# A nanobody at the helix and loop of a putative methylase

An arginine on one of the target's helices served two purposes at this site, offering the starting nanobody both a charge to pair with and a long side chain to lie against. The target was a putative modification methylase from Aurantimonas sp. 22II-16-19i, possibly a single domain of it. All structures and outcomes here were computed, with no measurement of affinity behind them.

Target sequence: MRELNPVGIRIVFSLFNRDRALAEAVAAYLLDMQRVAARCRQLLRPGGIAVFVIGNAQLRGMQVDNAGHLARSLLETGFDGLKIVRRNLANKSNTPYRTPTGRLSALPTPTTVYGEEHIIMAQLS

Starting nanobody: EVQLVESGGGLVQAGESLRLSCAASGSDSEFIRTGWYRQPPGKQREGVAAIAGSGFTDYAESVKGRFAISKANAKNTVYLQMNSLRPEDTAVYYCKVSNLKGSYWGQGTQVTVSS

Computed backbone of the complex, before any changes:
């Protein structure tokens, strides 16, 4: 699979207007993740389960939906039974908090934005 | 909400063909992967064929060369062409569609192949 899936296309297009070199680097990364999904298909027997822990990123003020991109890549390469679970990272000692205006804070606030991991599970059919 | 409409089942004699259709509608009807499953009498449901948005196809060994899955993206419809049918192909056939929000099943269509 040499082309980005539609989620990847949206990500790269959004970044292209901000930073072309970054958009190209992200495209290469996303293509590599599509190859990872395809390789997992080759390594598993039918019924095998793949589990990924992946985080979304923010680059140049743009949300980069790595989890959605990988989830789509898995469905497109023969996996099904997709389950995505978000895991709260607020228990880690270095998790930053944000004030209502979005600035970083070392103190908990009611509008604190904490990090999340996405656990993606899928079964090879 | 996604709604699936299956059609094309029926009673046929061995060696004949049938074409099953699975048409999807609803506000979140993008399909990334569509598959056909079947449940023979008294047995567990099993996968038959699947097609991804990329065009990649998978088939169960027992149907390779006889069945062909295809899609019409403009109609949001997936087809299963079943040729050279055998009595062991008798089952209720289900359409399953998957997108990032989840998986959806049709209610099933009966295919009966008599000898």
């Amino acid at each position: 699979m040499r082309e980005l899936n539609p989620v990847g296309i949206r990500i790269v297009f959004s970044l292209f207007n901000r930073d072309r070199a970054l958009a190209e680097a992200v495209a290469a990364y996303l293509l590599d993740m599509q190859r990872v999904a395809a390789r997992c298909r080759q390594l598993l027997r039918p019924g095998g389960i793949a589990v990924f822990v992946i985080g979304n990123a923010q680059l140049r003020g743009m949300q980069v939906d790595n989890a959605g991109h990988l989830a789509r890549s898995l469905l497109e390469t023969g996996f099904d039974g997709l389950k995505i679970v978000r895991r709260n990272l607020a228990n880690k000692s270095n998790t930053p908090y944000r004030t209502p205006t979005g600035r970083l804070s070392a103190l908990p606030t009611p509008t604190t934005v904490y990090g999340e991991e996405h656990i993606i599970m899928a079964q090879l059919s | 909400e996604v709604q699936l409409v299956e059609s094309g089942g029926g009673l046929v004699q061995a060696g004949e063909s049938l074409r099953l259709s699975c048409a999807a509608s609803g506000s979140d009807s993008e399909f990334i992967r569509t598959g056909w499953y079947r449940q023979p009498p008294g047995k567990q449901r099993e996968g038959v064929a699947a097609i991804a948005g990329s065009g990649f196809t998978d088939y169960a060994e027992s149907v390779k060369g006889r069945f062909a899955i295809s899609k019409a993206n403009a109609k949001n419809t997936v087809y299963l062409q079943m040729n050279s049918l055998r009595p062991e192909d008798t089952a209720v056939y289900y359409c399953k569609v998957s997108n990032l929000k989840g998986s959806y099943w049709g209610q099933g269509t009966q295919v009966t192949v008599s000898s």

Residues are numbered sequentially along each chain, not by an antibody scheme. The arginine, Arg72, shared its helix with Ala71, Leu75, Glu76 and Thr77, and a loop carrying Gly78 and Asp80 followed. Arg41 lay on another helix and Ser125 at the chain's end. Each candidate carried one substitution and was compared with the reference, the best design up to that point.

## CDR1 against the helix and loop

The first candidate changed the binder's Ile32 to Gln and underperformed severely in silico. Isoleucine had packed against the target's Arg72, Leu75 and Glu76, whereas the glutamine variant could not be placed with confidence. A flexible, polar side chain probably suited this patch of exposed carbon atoms poorly.

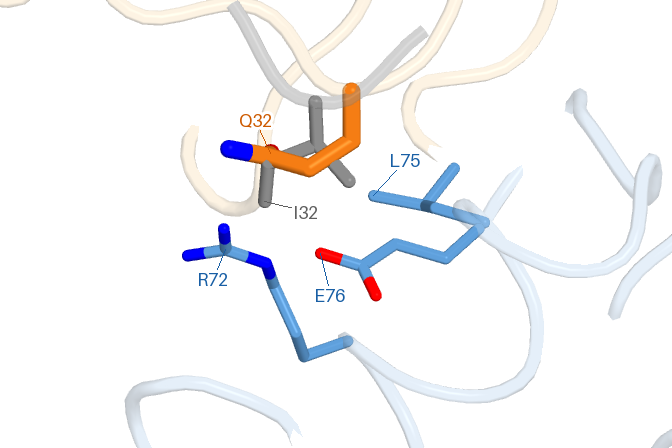
Ile32 to Gln beside the target's Arg72, Leu75 and Glu76, with the old side chain in gray, the new one in orange and target residues in blue. Throughout, dashed lines are the polar contacts of just the one model drawn; only those that persist from model to model count as bonds in the text.

With Ile32 to Leu, the modelled interface deteriorated sharply, and no reliable pose emerged. Leucine is as hydrophobic as isoleucine but branches farther from the backbone, which suggested that shape mattered against the helix.

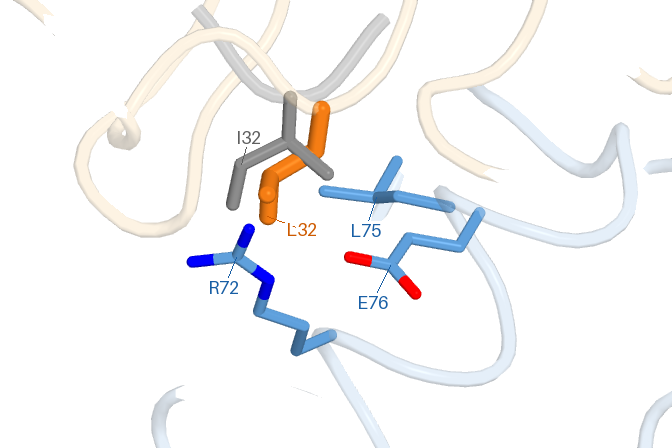
Ile32 to Leu, with the target's Arg72, Leu75 and Glu76.

Ile32 to Asn was expected to give a much weaker binder. Its position on the target was also uncertain, so a shorter amide was no substitute for isoleucine's nonpolar packing.

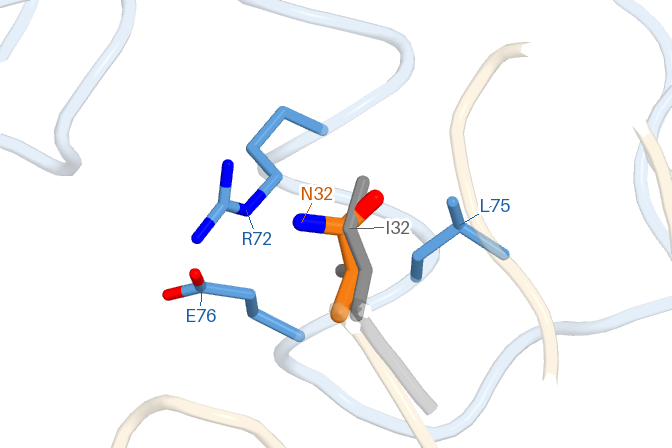
Ile32 to Asn near Arg72, Leu75 and Glu76 of the target.

At the next binder position, Arg33 to Met underperformed by a wide margin in silico. Arginine had rested on the target's Gly78 and Asp80 and hydrogen-bonded to Ser125. Methionine retains much of that length without the charge or hydrogen-bond donors, which may explain why no dependable pose was found.

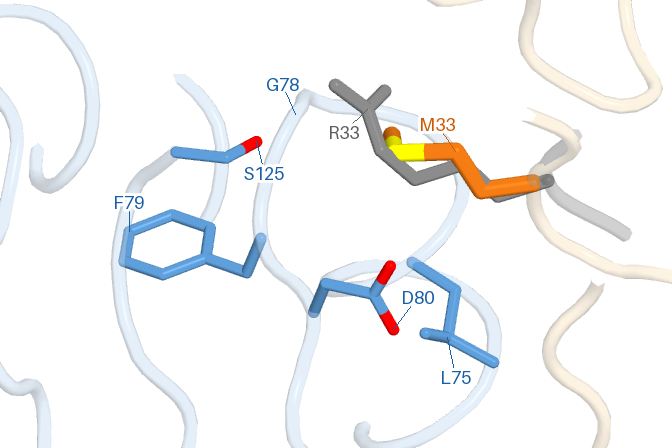
Arg33 to Met, laid onto the earlier pose, with the target's Leu75, Gly78, Phe79, Asp80 and Ser125.

Arg33 to Glu caused a large deterioration of the modelled interface, again leaving the pose unresolved. A negative charge here would plausibly be repelled by the target's Asp80. The starting design remained the reference.

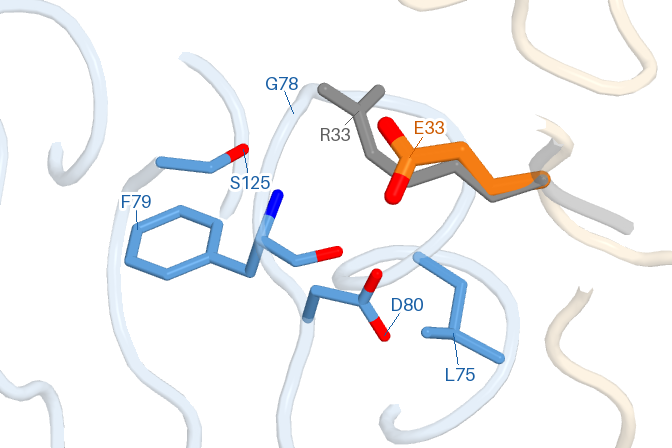
Arg33 to Glu, superposed on the earlier pose beside the target's Leu75, Gly78 to Asp80, and Ser125.

## The three loops along the helix

In the binder's CDR2, Gly53 to Ser outperformed the reference in silico. Glycine had made no steady contact, while serine hydrogen-bonded to the target's Arg72 and Glu76. A hydroxyl can both donate and accept hydrogen bonds, which probably suited these oppositely charged neighbours. This candidate became the reference.

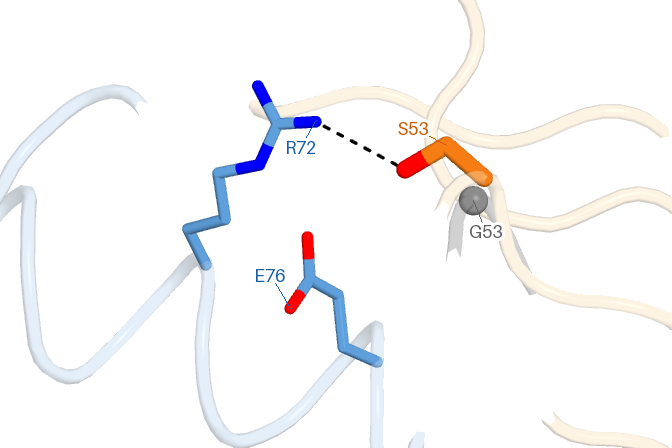
Gly53 to Ser, with the target's Arg72 and Glu76.

In CDR3, Asn99 to Val was expected to make a weaker binder. Both side chains only grazed the target's Leu75, so the more hydrophobic residue gained no real packing. The contacts did not explain the loss.

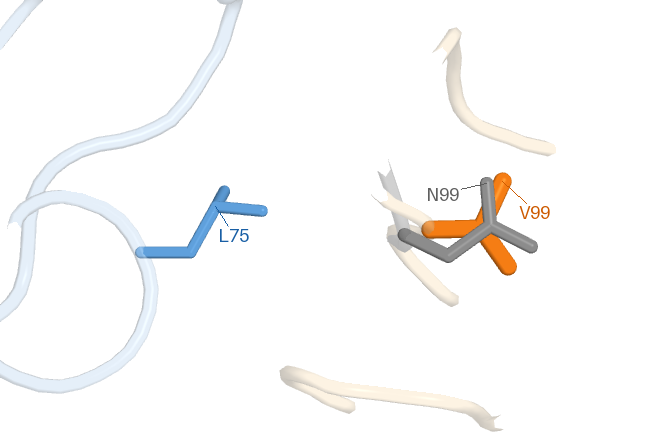
Asn99 to Val near the target's Leu75.

Ile32 to Leu, now made alongside Ser53, underperformed heavily in silico. The reference's isoleucine packed on the target's Arg72 and Leu75, but the leucine variant had no trustworthy pose. The change in CDR2 had not made this position tolerant of leucine.

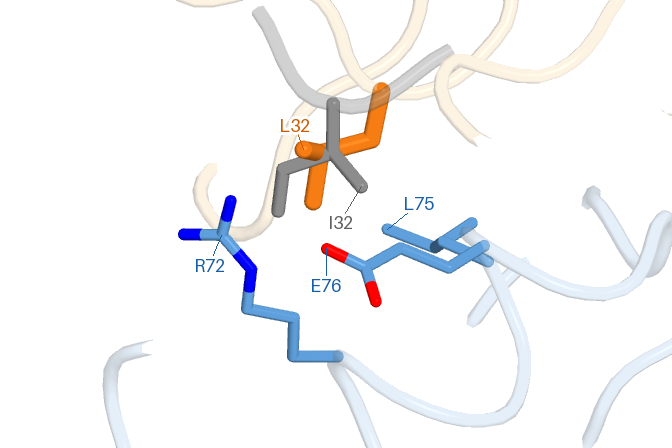
Ile32 to Leu in the Ser53 design, with the target's Arg72, Leu75 and Glu76.

The modelled interface deteriorated with Asn99 to Pro. Like asparagine, proline merely brushed the target's Leu75, so any cost may have arisen within the binder's own loop.

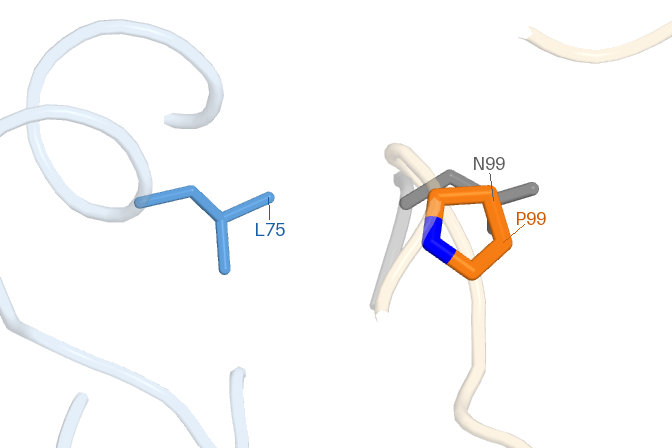
Asn99 to Pro beside Leu75 of the target.

Asn99 to Arg also underperformed in silico. The long, charged side chain found no new partner and kept only the marginal contact with the target's Leu75. Since three dissimilar replacements had all lost ground, asparagine may have supported the shape of CDR3, although the contacts could not establish this.

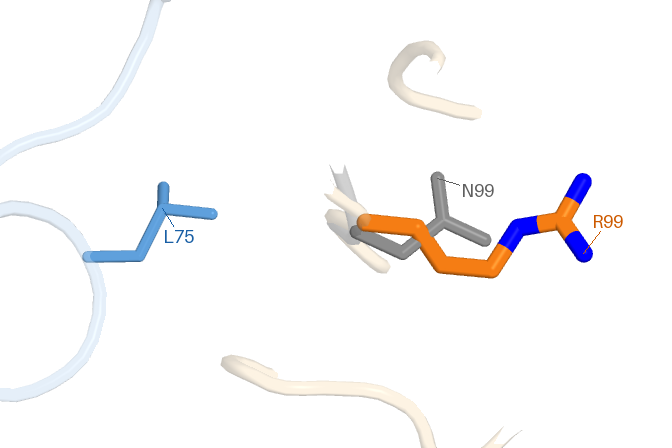
Asn99 to Arg, shown with the target's Leu75.

## Around Glu76, Arg41 and Asp80

The binder's Ser54 to Ala improved the modelled interface. In the reference, serine scarcely reached the target's Glu76, whereas alanine packed against it and formed a backbone-to-backbone hydrogen bond with it. Elsewhere, the binder's Ile32 regained packing on Glu76, Arg33 hydrogen-bonded to the backbone of Gly78, and the backbone of Thr57 bonded to Arg41, while Ser53 lost its bond to Arg72. The small methyl group probably let CDR2 settle closer to the helix. The new reference carried both Ser53 and Ala54.

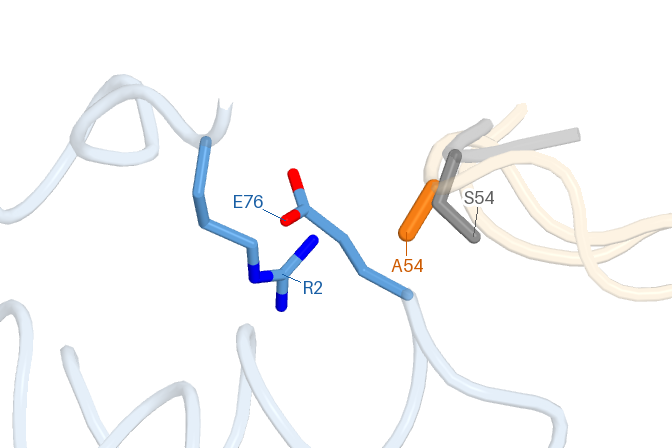
Ser54 to Ala, with the old binder laid onto the new pose and the target's Arg2 and Glu76 drawn.

Arg33 to Thr produced a candidate expected to be a far weaker binder. By now arginine formed a salt bridge with the target's Asp80, hydrogen-bonded to Ser125 and the Gly78 backbone, and packed along the loop. Threonine, presumably too short and lacking the charge to replace this network, yielded no convincing pose.

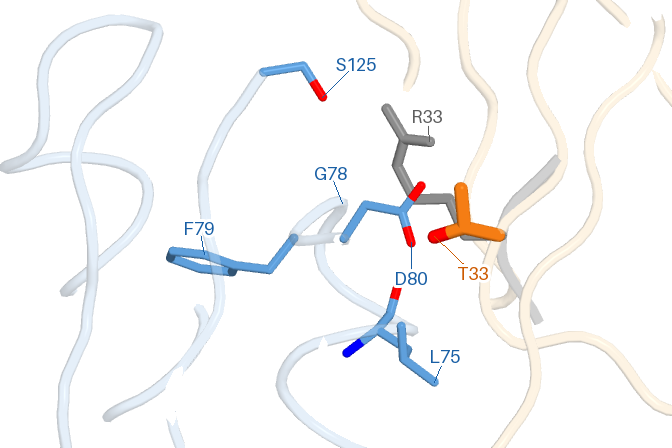
Arg33 to Thr, placed on the earlier pose, with the target's Leu75, Gly78 to Asp80, and Ser125.

Ile32 to Pro outperformed the reference in silico. Proline packed on the same target residues as isoleucine, Arg72, Leu75 and Glu76, so new partners did not account for the gain. Both residues hold nonpolar bulk close to the backbone, unlike leucine, glutamine or asparagine, and the ring may also have steadied CDR1. Pro32 joined Ser53 and Ala54 in the reference.

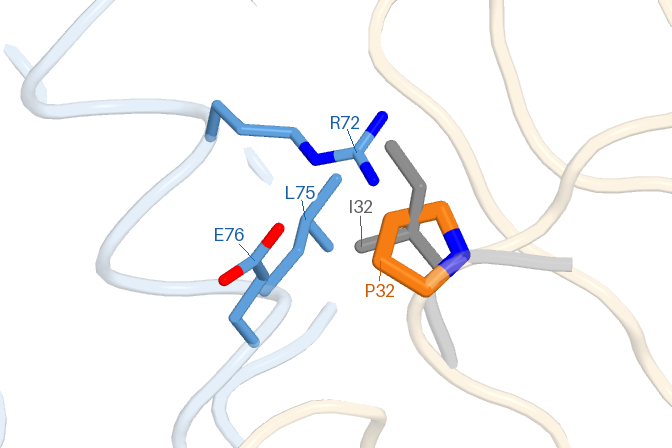
Ile32 to Pro against the target's Arg72, Leu75 and Glu76.

When the binder's Phe56 was changed to Leu, the modelled interface deteriorated. Leucine still packed on the target's Arg41 and Thr77, but the binder's Ala52 lost its packing on Thr77, and Ala54 lost both its packing and its backbone bond with Glu76. The broad aromatic ring, well suited to lying against arginine, probably helped to seat the rest of CDR2.

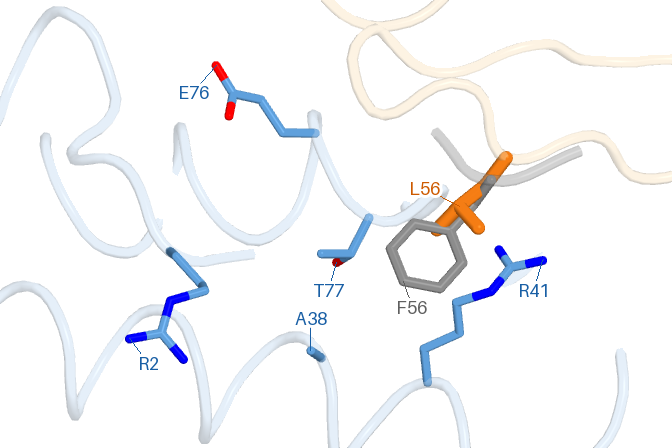
Phe56 to Leu, with the target's Arg2, Ala38, Arg41, Glu76 and Thr77.

Thr57 to Val performed about as well as the reference in silico and was not retained. The binder's backbone hydrogen bond to the target's Arg41 gave way to a faint contact, suggesting that neither this bond nor the threonine hydroxyl contributed much.

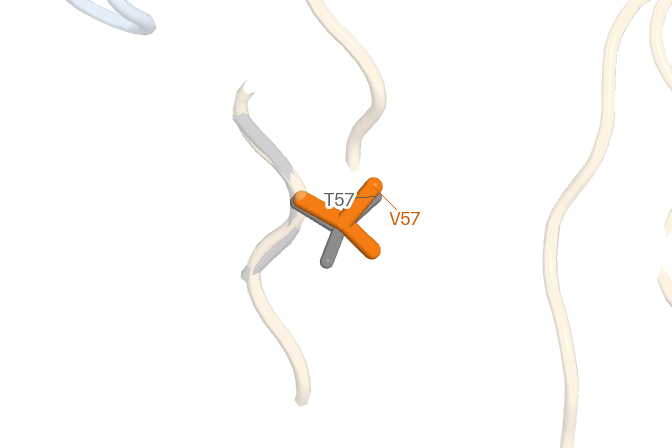
Thr57 to Val, with no target residue close enough to be drawn.

Arg33 to Gly underperformed drastically in silico. Arginine's contacts with the target's Gly78, Asp80 and Ser125 disappeared, leaving glycine with only a slight touch on Leu75, and the binder's Thr57 lost its backbone bond to Arg41. As with the other replacements here, the loss of a long, positively charged side chain was the likely cause.

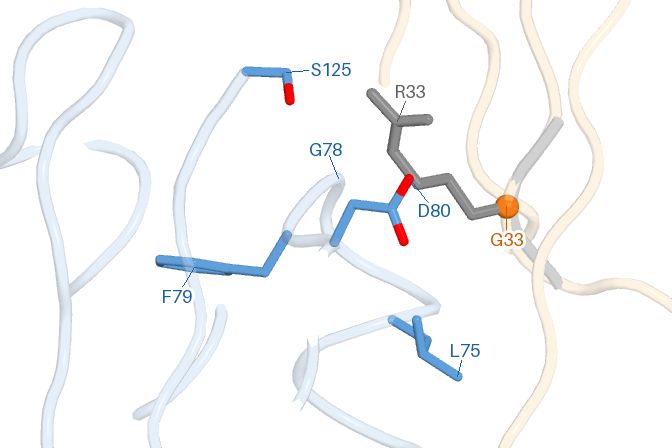
Arg33 to Gly, overlaid on the earlier pose, with the target's Leu75, Gly78 to Asp80, and Ser125.

## What the target wants from a binder

The best design combined Gly53 to Ser, Ser54 to Ala and Ile32 to Pro. It had a confidently modelled interface and was expected to be a much stronger binder than the starting nanobody.

Final nanobody: EVQLVESGGGLVQAGESLRLSCAASGSDSEFPRTGWYRQPPGKQREGVAAIASAGFTDYAESVKGRFAISKANAKNTVYLQMNSLRPEDTAVYYCKVSNLKGSYWGQGTQVTVSS

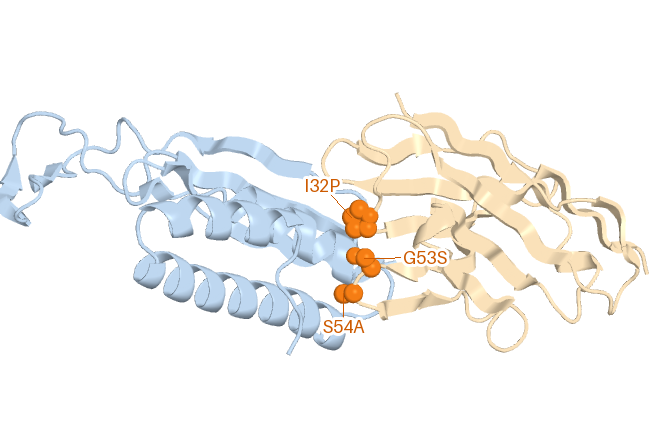
The final complex, with the target in pale blue, the binder in pale orange and the side chains that differ from the start as orange spheres.

The predictions depended most on two neighbouring CDR1 positions. Binder position 32 favored compact nonpolar bulk against the target's Arg72, Leu75 and Glu76, with proline ahead of isoleucine. Position 33 favored arginine, reaching Gly78, Asp80 and Ser125. In CDR2, the preferred residues were serine at 53, although its bond to Arg72 did not persist, alanine at 54 against Glu76, and phenylalanine at 56 against Arg41 and Thr77. Position 57 accepted threonine or valine.

Other contacts persisted without being tested. The binder's Glu30, Asp58 and Lys96 formed salt bridges with the target's Arg72, Arg41 and Asp80, respectively. The binder's Ser98 hydrogen-bonded to Asp80, Leu100 packed on Ala71 and Arg72, and Ala52 lay against the helix at Glu76.

The predictions argued against leucine or an amide at binder position 32, any tested replacement of Arg33, leucine at 56, and valine, proline or arginine in place of Asn99. Overall, they favored small residues fitted closely to the helix, flanked by charges complementary to the target's arginines and Asp80.